Designing an antibody against a ribonuclease P protein

The target is the ribonuclease P protein component of Buchnera aphidicola: MIFENSNSLVKNTFSLQKKKKIINLVEFDYVFQQPKIVKNLYFTLFSRKNFLNYSRLGILVNKKNIKYAYCRNYIKRIIKEKFRIYQHQLLFLDFIIVVKKIIVFKKKKFIKNLEELWFFSYNFLLD

The starting antibody Fv has a heavy chain (HC) and a light chain (LC), each numbered sequentially: VH: QVQLQQPGAELVKPGASVKLSCKASGYTFTEYLMHWVKQRPGHGLEWIGEIDIKFDEANYNEKIQKKATLTADKSSSTAFMQLSSLTSEDSAVYYCARDDREGLLLVWGAGTTVTVSS VL: DILLTQSPAILSVSPGERVSFSCRASQSIYRALHWYQQRTNGSPRLLIKYATQLQSGIPSRFSGSGSGTDFTLSINSVESEDIANYYCQQNFDSPLTFGSGTKLEIK

Modelled complex:
């Protein structure tokens, strides 16, 4: 995978609390039991309404799709940062993002695809 | 009303190339992925790849040895697959199928039968 | 790649019998497994999506079950129009893969 622009990451004061991360099998199984699913070339987004007053995020990046660990970690960081920014607009939903194969990585294109998927899924679930 | 139109047959010689078309109608062409699937007699269904029309970007099944090139023409709402360096193993029915944004192949073309013969 | 193993290769049943088709994935795909029908000289037709959800327009005699690695398509009471090949397909991860198919025959 080729990175074209990776030096513009901006930290902000919104932290992603540990409780908002989906990390164990039970939490993953909850979403996968009855998900709403939206897919594009870069991602499959599974979402399910939860009974919490906040949203949760799980990220699956398969080594088969993204070969190098540093690339997988960078991609996870970008996804977490965007979720952190949008977390107050994405209430009452658990999200699992499965990252597909990416041959040429362009950060702006990656983010645009991610945002399109999240807001399409959120609007789909609301009405 | 959503339809994918494919030519019924193509006869080609070994070593040649062929460009298969899939004309879409009844929906906004750029908002959905288009998939291509190969079916040889007795071999079932094999996914070739997908193209994101909006971003003009394709993803391929690596096991098919880069036989195919996926493109699209937005002005004619037509997706294309070019198959190169044809051999008898490329004789098959080739389907286009539209992704419904849930990752499902709901709408299929009727398929184009490609016959590679000397 | 995620391998889908279908069994048996051929099912021969009498009209009105219940029949089941098996599909096993080489790793967990959760519920991202779909079932297609293909009649002779026809295009594949989606029957069941996400393991258990009946597609609109498909007769209620069709049903799906399973999650993880083991999946089943069932026909409650087989009809003559059900003569076809049946394929499972996963879209959990790329590349998309299909099972080898099970042919349904009517005795």
């Amino acid at each position: 995978m080729i990175f074209e622009n990776s030096n513009s990451l901006v930290k902000n004061t919104f932290s992603l609390q540990k409780k908002k991360k989906i990390i164990n099998l039970v939490e993953f199984d909850y979403v996968f039991q009855q998900p709403k699913i939206v897919k594009n070339l870069y991602f499959t987004l599974f979402s399910r309404k939860n009974f919490l007053n906040y949203s949760r995020l799980g990220i699956l990046v398969n080594k088969k799709n993204i070969k190098y660990a540093y690339c997988r970690n960078y991609i996870k960081r970008i996804i977490k940062e965007k979720f952190r920014i949008y977390q107050h607009q994405l209430l009452f939903l658990d999200f699992i993002i499965v990252v597909k194969k990416i041959i040429v990585f362009k950060k702006k294109k990656f983010i645009k695809n991610l945002e399109e998927l999240w807001f399409f899924s959120y609007n789909f679930l609301l009405d | 009303q959503v339809q994918l139109q494919q030519p019924g047959a193509e006869l080609v010689k070994p070593g040649a190339s062929v460009k298969l078309s899939c004309k879409a109608s009844g929906y906004t062409f750029t908002e959905y992925l288009m998939h291509w699937v190969k079916q040889r007699p007795g071999h079932g269904l094999e996914w070739i790849g997908e193209i994101d029309i909006k971003f003009d970007e394709a993803n391929y099944n690596e096991k098919i040895q880069k036989k195919a090139t996926l493109t699209a023409d937005k002005s004619s709402s037509t997706a294309f697959m070019q198959l190169s360096s044809l051999t008898s193993e490329d004789s098959a029915v080739y389907y286009c199928a539209r992704d419904d944004r849930e990752g499902l192949l709901l709408v299929w073309g009727a398929g184009t039968t490609v016959t590679v013969s000397s | 790649d995620i391998l889908l193993t279908q069994s048996p290769a051929i099912l021969s049943v009498s009209p009105g019998e219940r029949v089941s088709f098996s599909c096993r994935a080489s790793q967990s795909i959760y519920r991202a497994l779909h079932w297609y029908q293909q009649r002779t000289n026809g295009s594949p037709r989606l029957l069941i999506k996400y393991a258990t959800q009946l597609q609109s327009g498909i007769p209620s005699r069709f049903s799906g079950s399973g999650s993880g690695t083991d999946f089943t398509l069932s026909i409650n009471s087989v009809e003559s129009e059900d003569i076809a090949n049946y394929y499972c397909q996963q879209n959990f991860d790329s590349p998309l893969t299909f099972g080898s198919g099970t042919k349904l025959e009517i005795k």

All structures and binding effects described here come from computer prediction, not from experiment.

Step 1 puts alanine in place of HC Arg101, a CDR-H3 residue that rests against target Phe120 and forms a backbone-to-backbone hydrogen bond with target Lys39. The calculation strongly disfavors this relative to the starting design, which remains the reference, the best design so far. No reliable binding pose emerges. Alanine keeps the backbone atoms for that bond, so the arginine side chain probably matters, perhaps by positioning the loop.

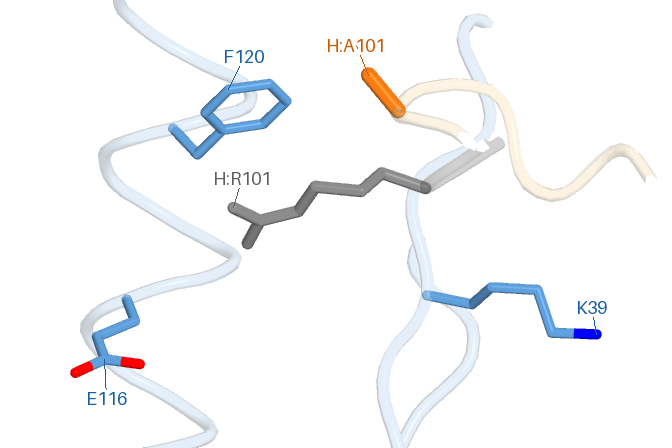
Alanine (orange) in place of HC Arg101 (gray), with target Lys39, Glu116 and Phe120 in blue. Dashes in these pictures mark polar contacts in a single prediction; the discussion ignores those that don't recur across predictions.

Step 2 combines aspartate in place of HC Glu31, near the like-charged target Glu116, with phenylalanine in place of LC Tyr30, which touches target Phe32. The pair is predicted to bind more weakly and is dropped. Its placement is uncertain, and either the shorter acid or the missing hydroxyl could be responsible.

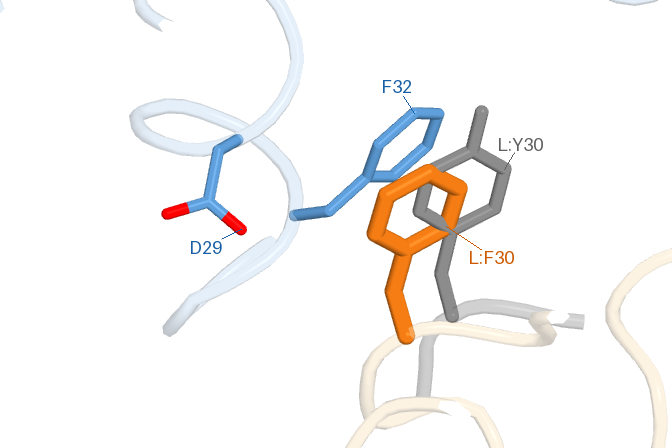
Phenylalanine in place of LC Tyr30, with target Asp29 and Phe32.

Step 3 tries aspartate in place of HC Gly103, which grazes target Lys39, and glutamate in place of LC Tyr50, which lies against target Ile37. The variant is heavily disfavored, and the reference stands. There is no dependable pose to inspect. CDR-H3 may need glycine's flexibility, or a charge may sit poorly beside the nonpolar isoleucine.

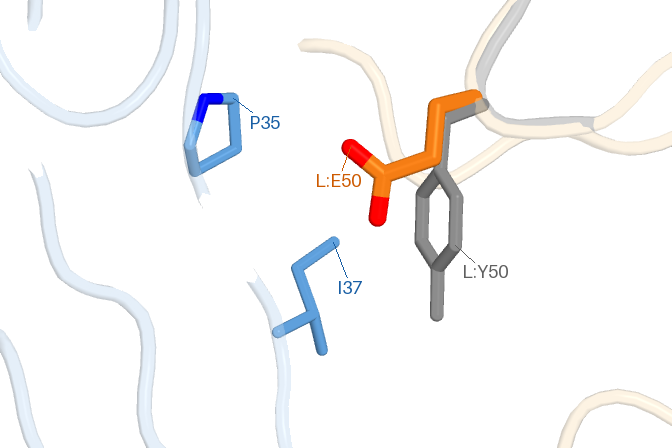
Glutamate in place of LC Tyr50, overlaid on the earlier pose, with target Pro35 and Ile37.

Step 4 places phenylalanine at HC Asp56, a CDR-H2 position with no lasting target contact. This design is predicted to bind more tightly and becomes the reference. The phenylalanine makes no steady contact either, although LC Tyr30 now meets target Asp29. The local contacts do not explain the gain, which may be indirect.

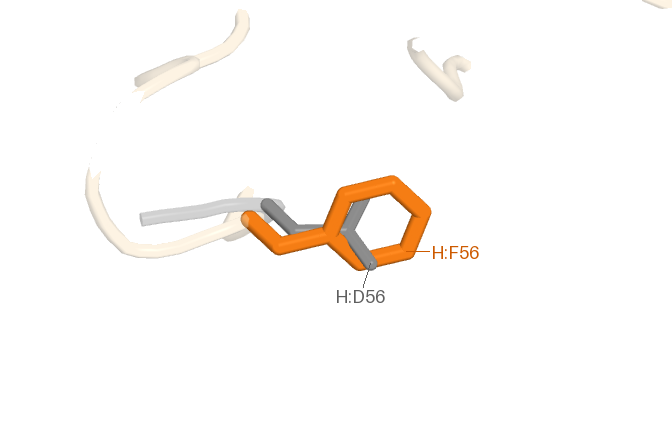
Phenylalanine in place of HC Asp56, with no target residue close enough to show.

Step 5 introduces lysine in place of HC Glu31 and restores aspartate in place of HC Phe56. Neither position consistently touches the target in the reference. The calculation disfavors the combination, so Glu31 and Phe56 stay. Neither new residue engages the target, though LC Arg31 gains contact with target Gln33. Undoing the previous replacement could account for the loss, but the lysine's share is unknown.

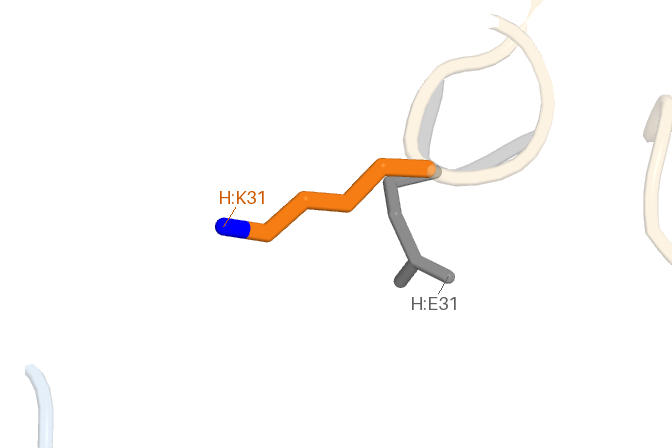
Lysine in place of HC Glu31, with the old binder overlaid on the new pose and no target residue nearby.

Step 6 puts proline in place of both HC Leu33, which contacts target Asn40 and Leu41, and HC Arg101, the partner of target Lys39 and Phe120. Predicted binding is far weaker, and both are discarded. The complex cannot be modelled with confidence. Proline restricts the backbone and lacks an amide hydrogen, so it could disturb either loop.

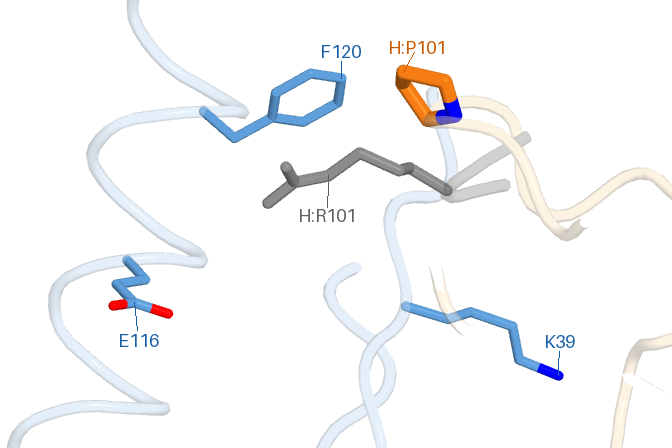
Proline in place of HC Arg101, overlaid on the earlier pose, with target Lys39, Glu116 and Phe120.

Step 7 pairs threonine in place of HC Ala58, which brushes target Leu41, with alanine in place of HC Leu104, which has no stable target contact. The calculation strongly disfavors the pair, leaving the reference unchanged. No trustworthy pose results. Such marginal contacts do not explain the loss, and these residues may instead support the antibody's own structure.

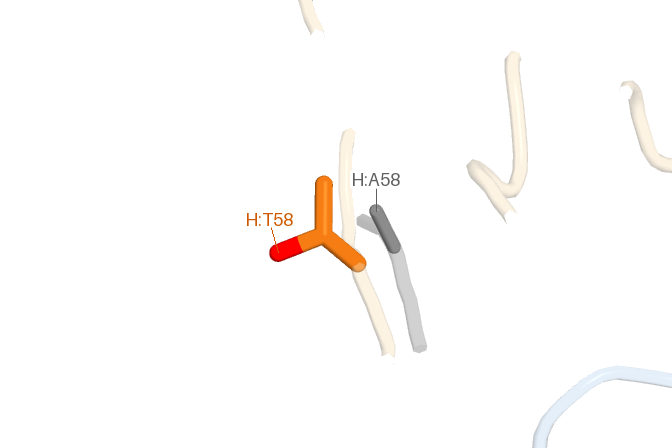
Threonine in place of HC Ala58, with no target residue in range.

Step 8 tests tryptophan in place of HC Arg101, beside target Lys39 and Phe120. It is predicted to bind much more weakly and is set aside. The pose is again unreliable. Since both a small side chain and a large aromatic one fare badly, the site seems to need arginine's flexible reach or its charge.

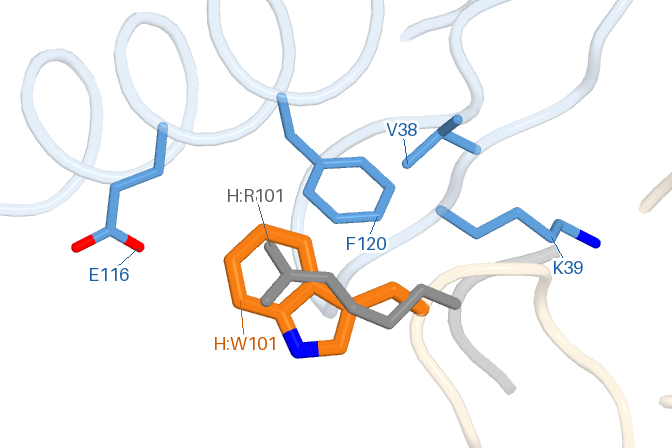
Tryptophan in place of HC Arg101, with target Val38, Lys39, Glu116 and Phe120.

Step 9 uses leucine in place of LC Phe92, whose ring nestles against target Phe32 and Phe46 from CDR-L3. The replacement is strongly disfavored, so phenylalanine stays. No convincing pose is found. Leucine is also hydrophobic, which suggests that this aromatic patch needs the broad, flat surface of a ring.

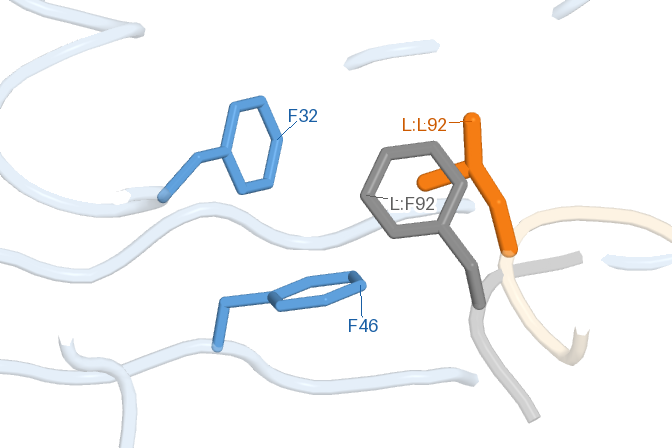
Leucine in place of LC Phe92, with target Phe32 and Phe46.

Step 10 brings aspartate in place of HC Glu57 and isoleucine in place of LC Leu96. The glutamate lies against target Leu41 and Tyr42, hydrogen-bonds to that tyrosine and forms a salt bridge with target Lys109, while the leucine only skims target Lys39. The calculation favors the pair, and both enter the reference.

HC Asp57 gives up the packing against Tyr42 but keeps the other interactions. LC Ile96 remains peripheral, and LC Ser94 gains contact with target Lys100. A shorter acid may hold the same partners with less flexibility to lose, though neither replacement can be credited alone.

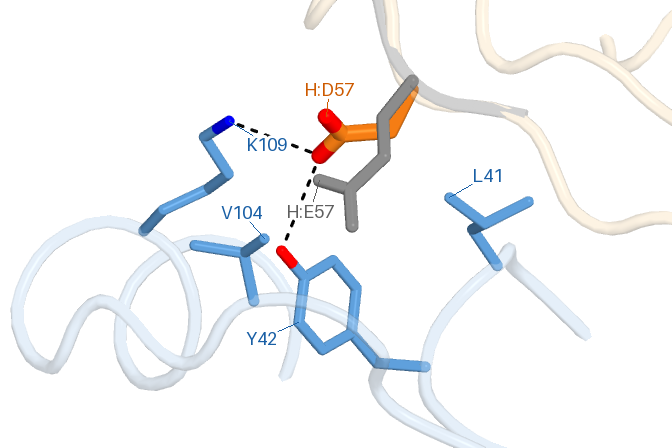
Aspartate in place of HC Glu57, with target Leu41, Tyr42, Val104 and Lys109.

Step 11 puts serine in place of HC Asp52, which sits against target Leu41. The design is predicted to bind far more tightly and takes over as the reference. Serine keeps the leucine contact. HC Phe55 now reaches target Glu116 and HC Asn59 hydrogen-bonds to the backbone of target Lys101, while HC Glu102 loses a salt bridge with target Lys36. Burying a charge beside leucine is costly, so a small neutral residue probably lets CDR-H2 settle more comfortably.

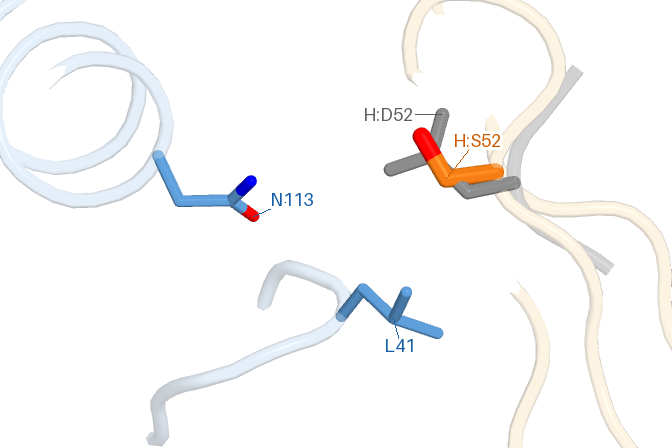
Serine in place of HC Asp52, with target Leu41 and Asn113.

Step 12 tries glycine in place of LC Tyr50, the ring touching target Ile37. Predicted binding is about the same, and the reference keeps its tyrosine. Glycine loses the contact, so this packing appears dispensable. The loss in step 3 therefore more likely came from one or both added acids than from removing the ring.

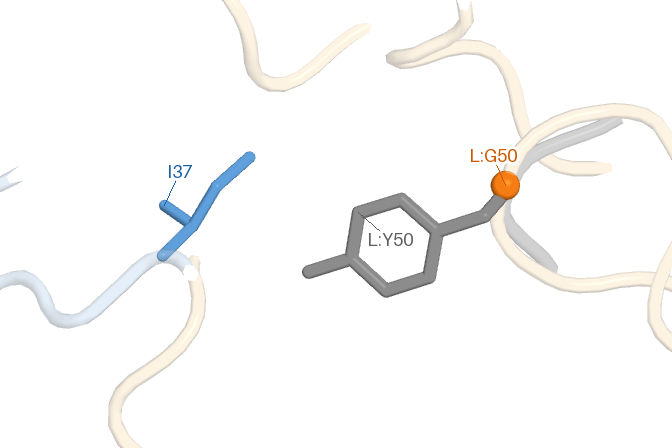
Glycine in place of LC Tyr50, with target Ile37.

Step 13 has valine in place of LC Ile29, a CDR-L1 residue without a persistent target contact. The calculation is essentially indifferent, and isoleucine is retained. Valine does not engage the target either, and this modest trim presumably leaves the loop much as it was.

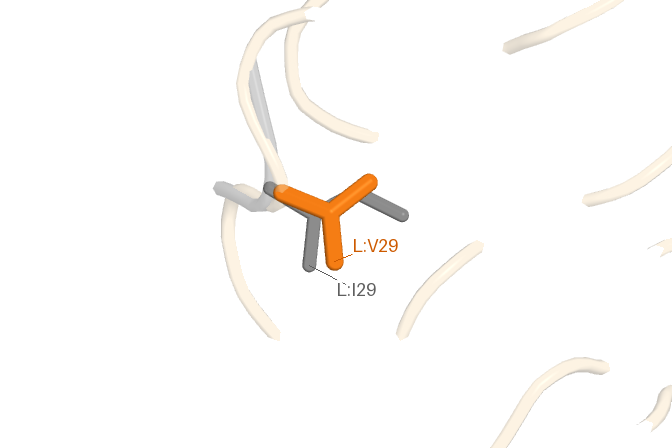
Valine in place of LC Ile29, with no target residue near enough to draw.

Step 14 sets tyrosine in place of HC Glu102, which lightly touches target Ile37 and Lys39. The variant is predicted to bind more weakly and is not kept. The ring does pack against target Val38 and Phe124, so the new contacts do not explain the result. A negative charge may simply suit this lysine-rich target better here.

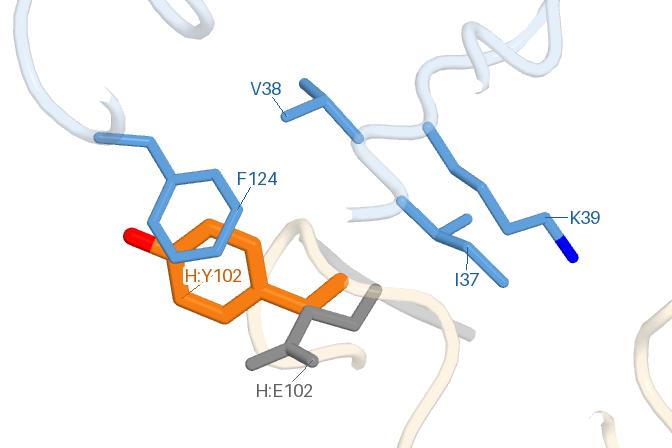
Tyrosine in place of HC Glu102, with target Ile37, Val38, Lys39 and Phe124.

Step 15 puts asparagine in place of HC Asp57, which contacts target Leu41, hydrogen-bonds to target Tyr42 and pairs its charge with target Lys109. The calculation disfavors it, and aspartate stays. Asparagine still touches Leu41, and it packs against and hydrogen-bonds to Lys109. However, the salt bridge and the Tyr42 bond disappear, as does the bond from HC Asn59 to target Lys101. The two side chains are similar in size, so charge is the likely difference.

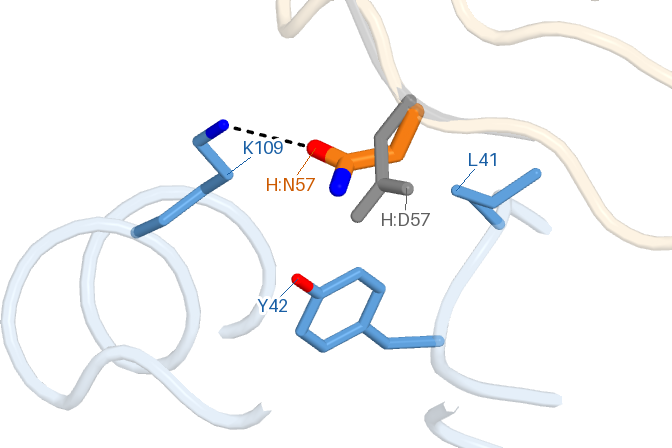
Asparagine in place of HC Asp57, with target Leu41, Tyr42 and Lys109.

The best design overall comes from step 11 and carries HC Ser52, Phe56 and Asp57 with LC Ile96. It has a confidently modelled interface and is predicted to bind far more tightly than the start: VH: QVQLQQPGAELVKPGASVKLSCKASGYTFTEYLMHWVKQRPGHGLEWIGEISIKFFDANYNEKIQKKATLTADKSSSTAFMQLSSLTSEDSAVYYCARDDREGLLLVWGAGTTVTVSS VL: DILLTQSPAILSVSPGERVSFSCRASQSIYRALHWYQQRTNGSPRLLIKYATQLQSGIPSRFSGSGSGTDFTLSINSVESEDIANYYCQQNFDSPITFGSGTKLEIK

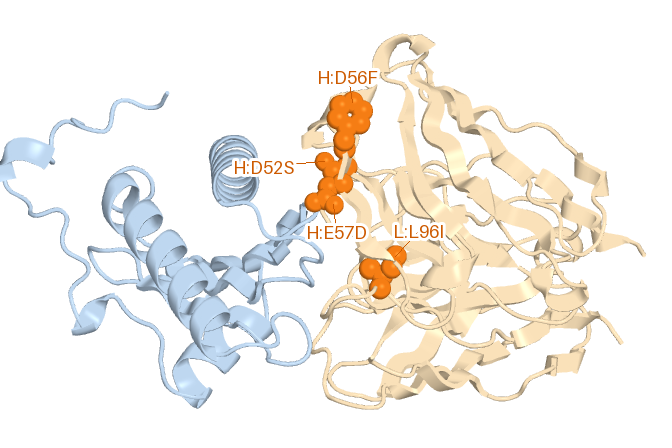
The final complex, with the target pale blue, the binder pale orange and the changed side chains as orange spheres.

Against this target, the predictions favor a binder that surrounds target Leu41 and offers acids to nearby lysines. HC Leu33, Glu50, Ser52, Asp57 and Asn59 all meet that leucine. HC position 52 does better small and neutral, whereas HC position 57 prefers an acid facing target Lys109. The predictions also favor arginine at HC 101, against target Lys39 and Phe120, and an aromatic ring at LC 92, against target Phe32 and Phe46. Phenylalanine is preferred to aspartate at HC 56 despite making no steady contact, while LC 50 tolerates glycine and LC 29 valine.

The calculations argue against replacing HC Arg101, trading LC Phe92 for leucine, neutralizing HC Asp57 or putting tyrosine at HC 102. Prolines in the HC contact loops and changes at HC Ala58, Gly103 or Leu104 also deserve caution, although that evidence comes only from paired replacements.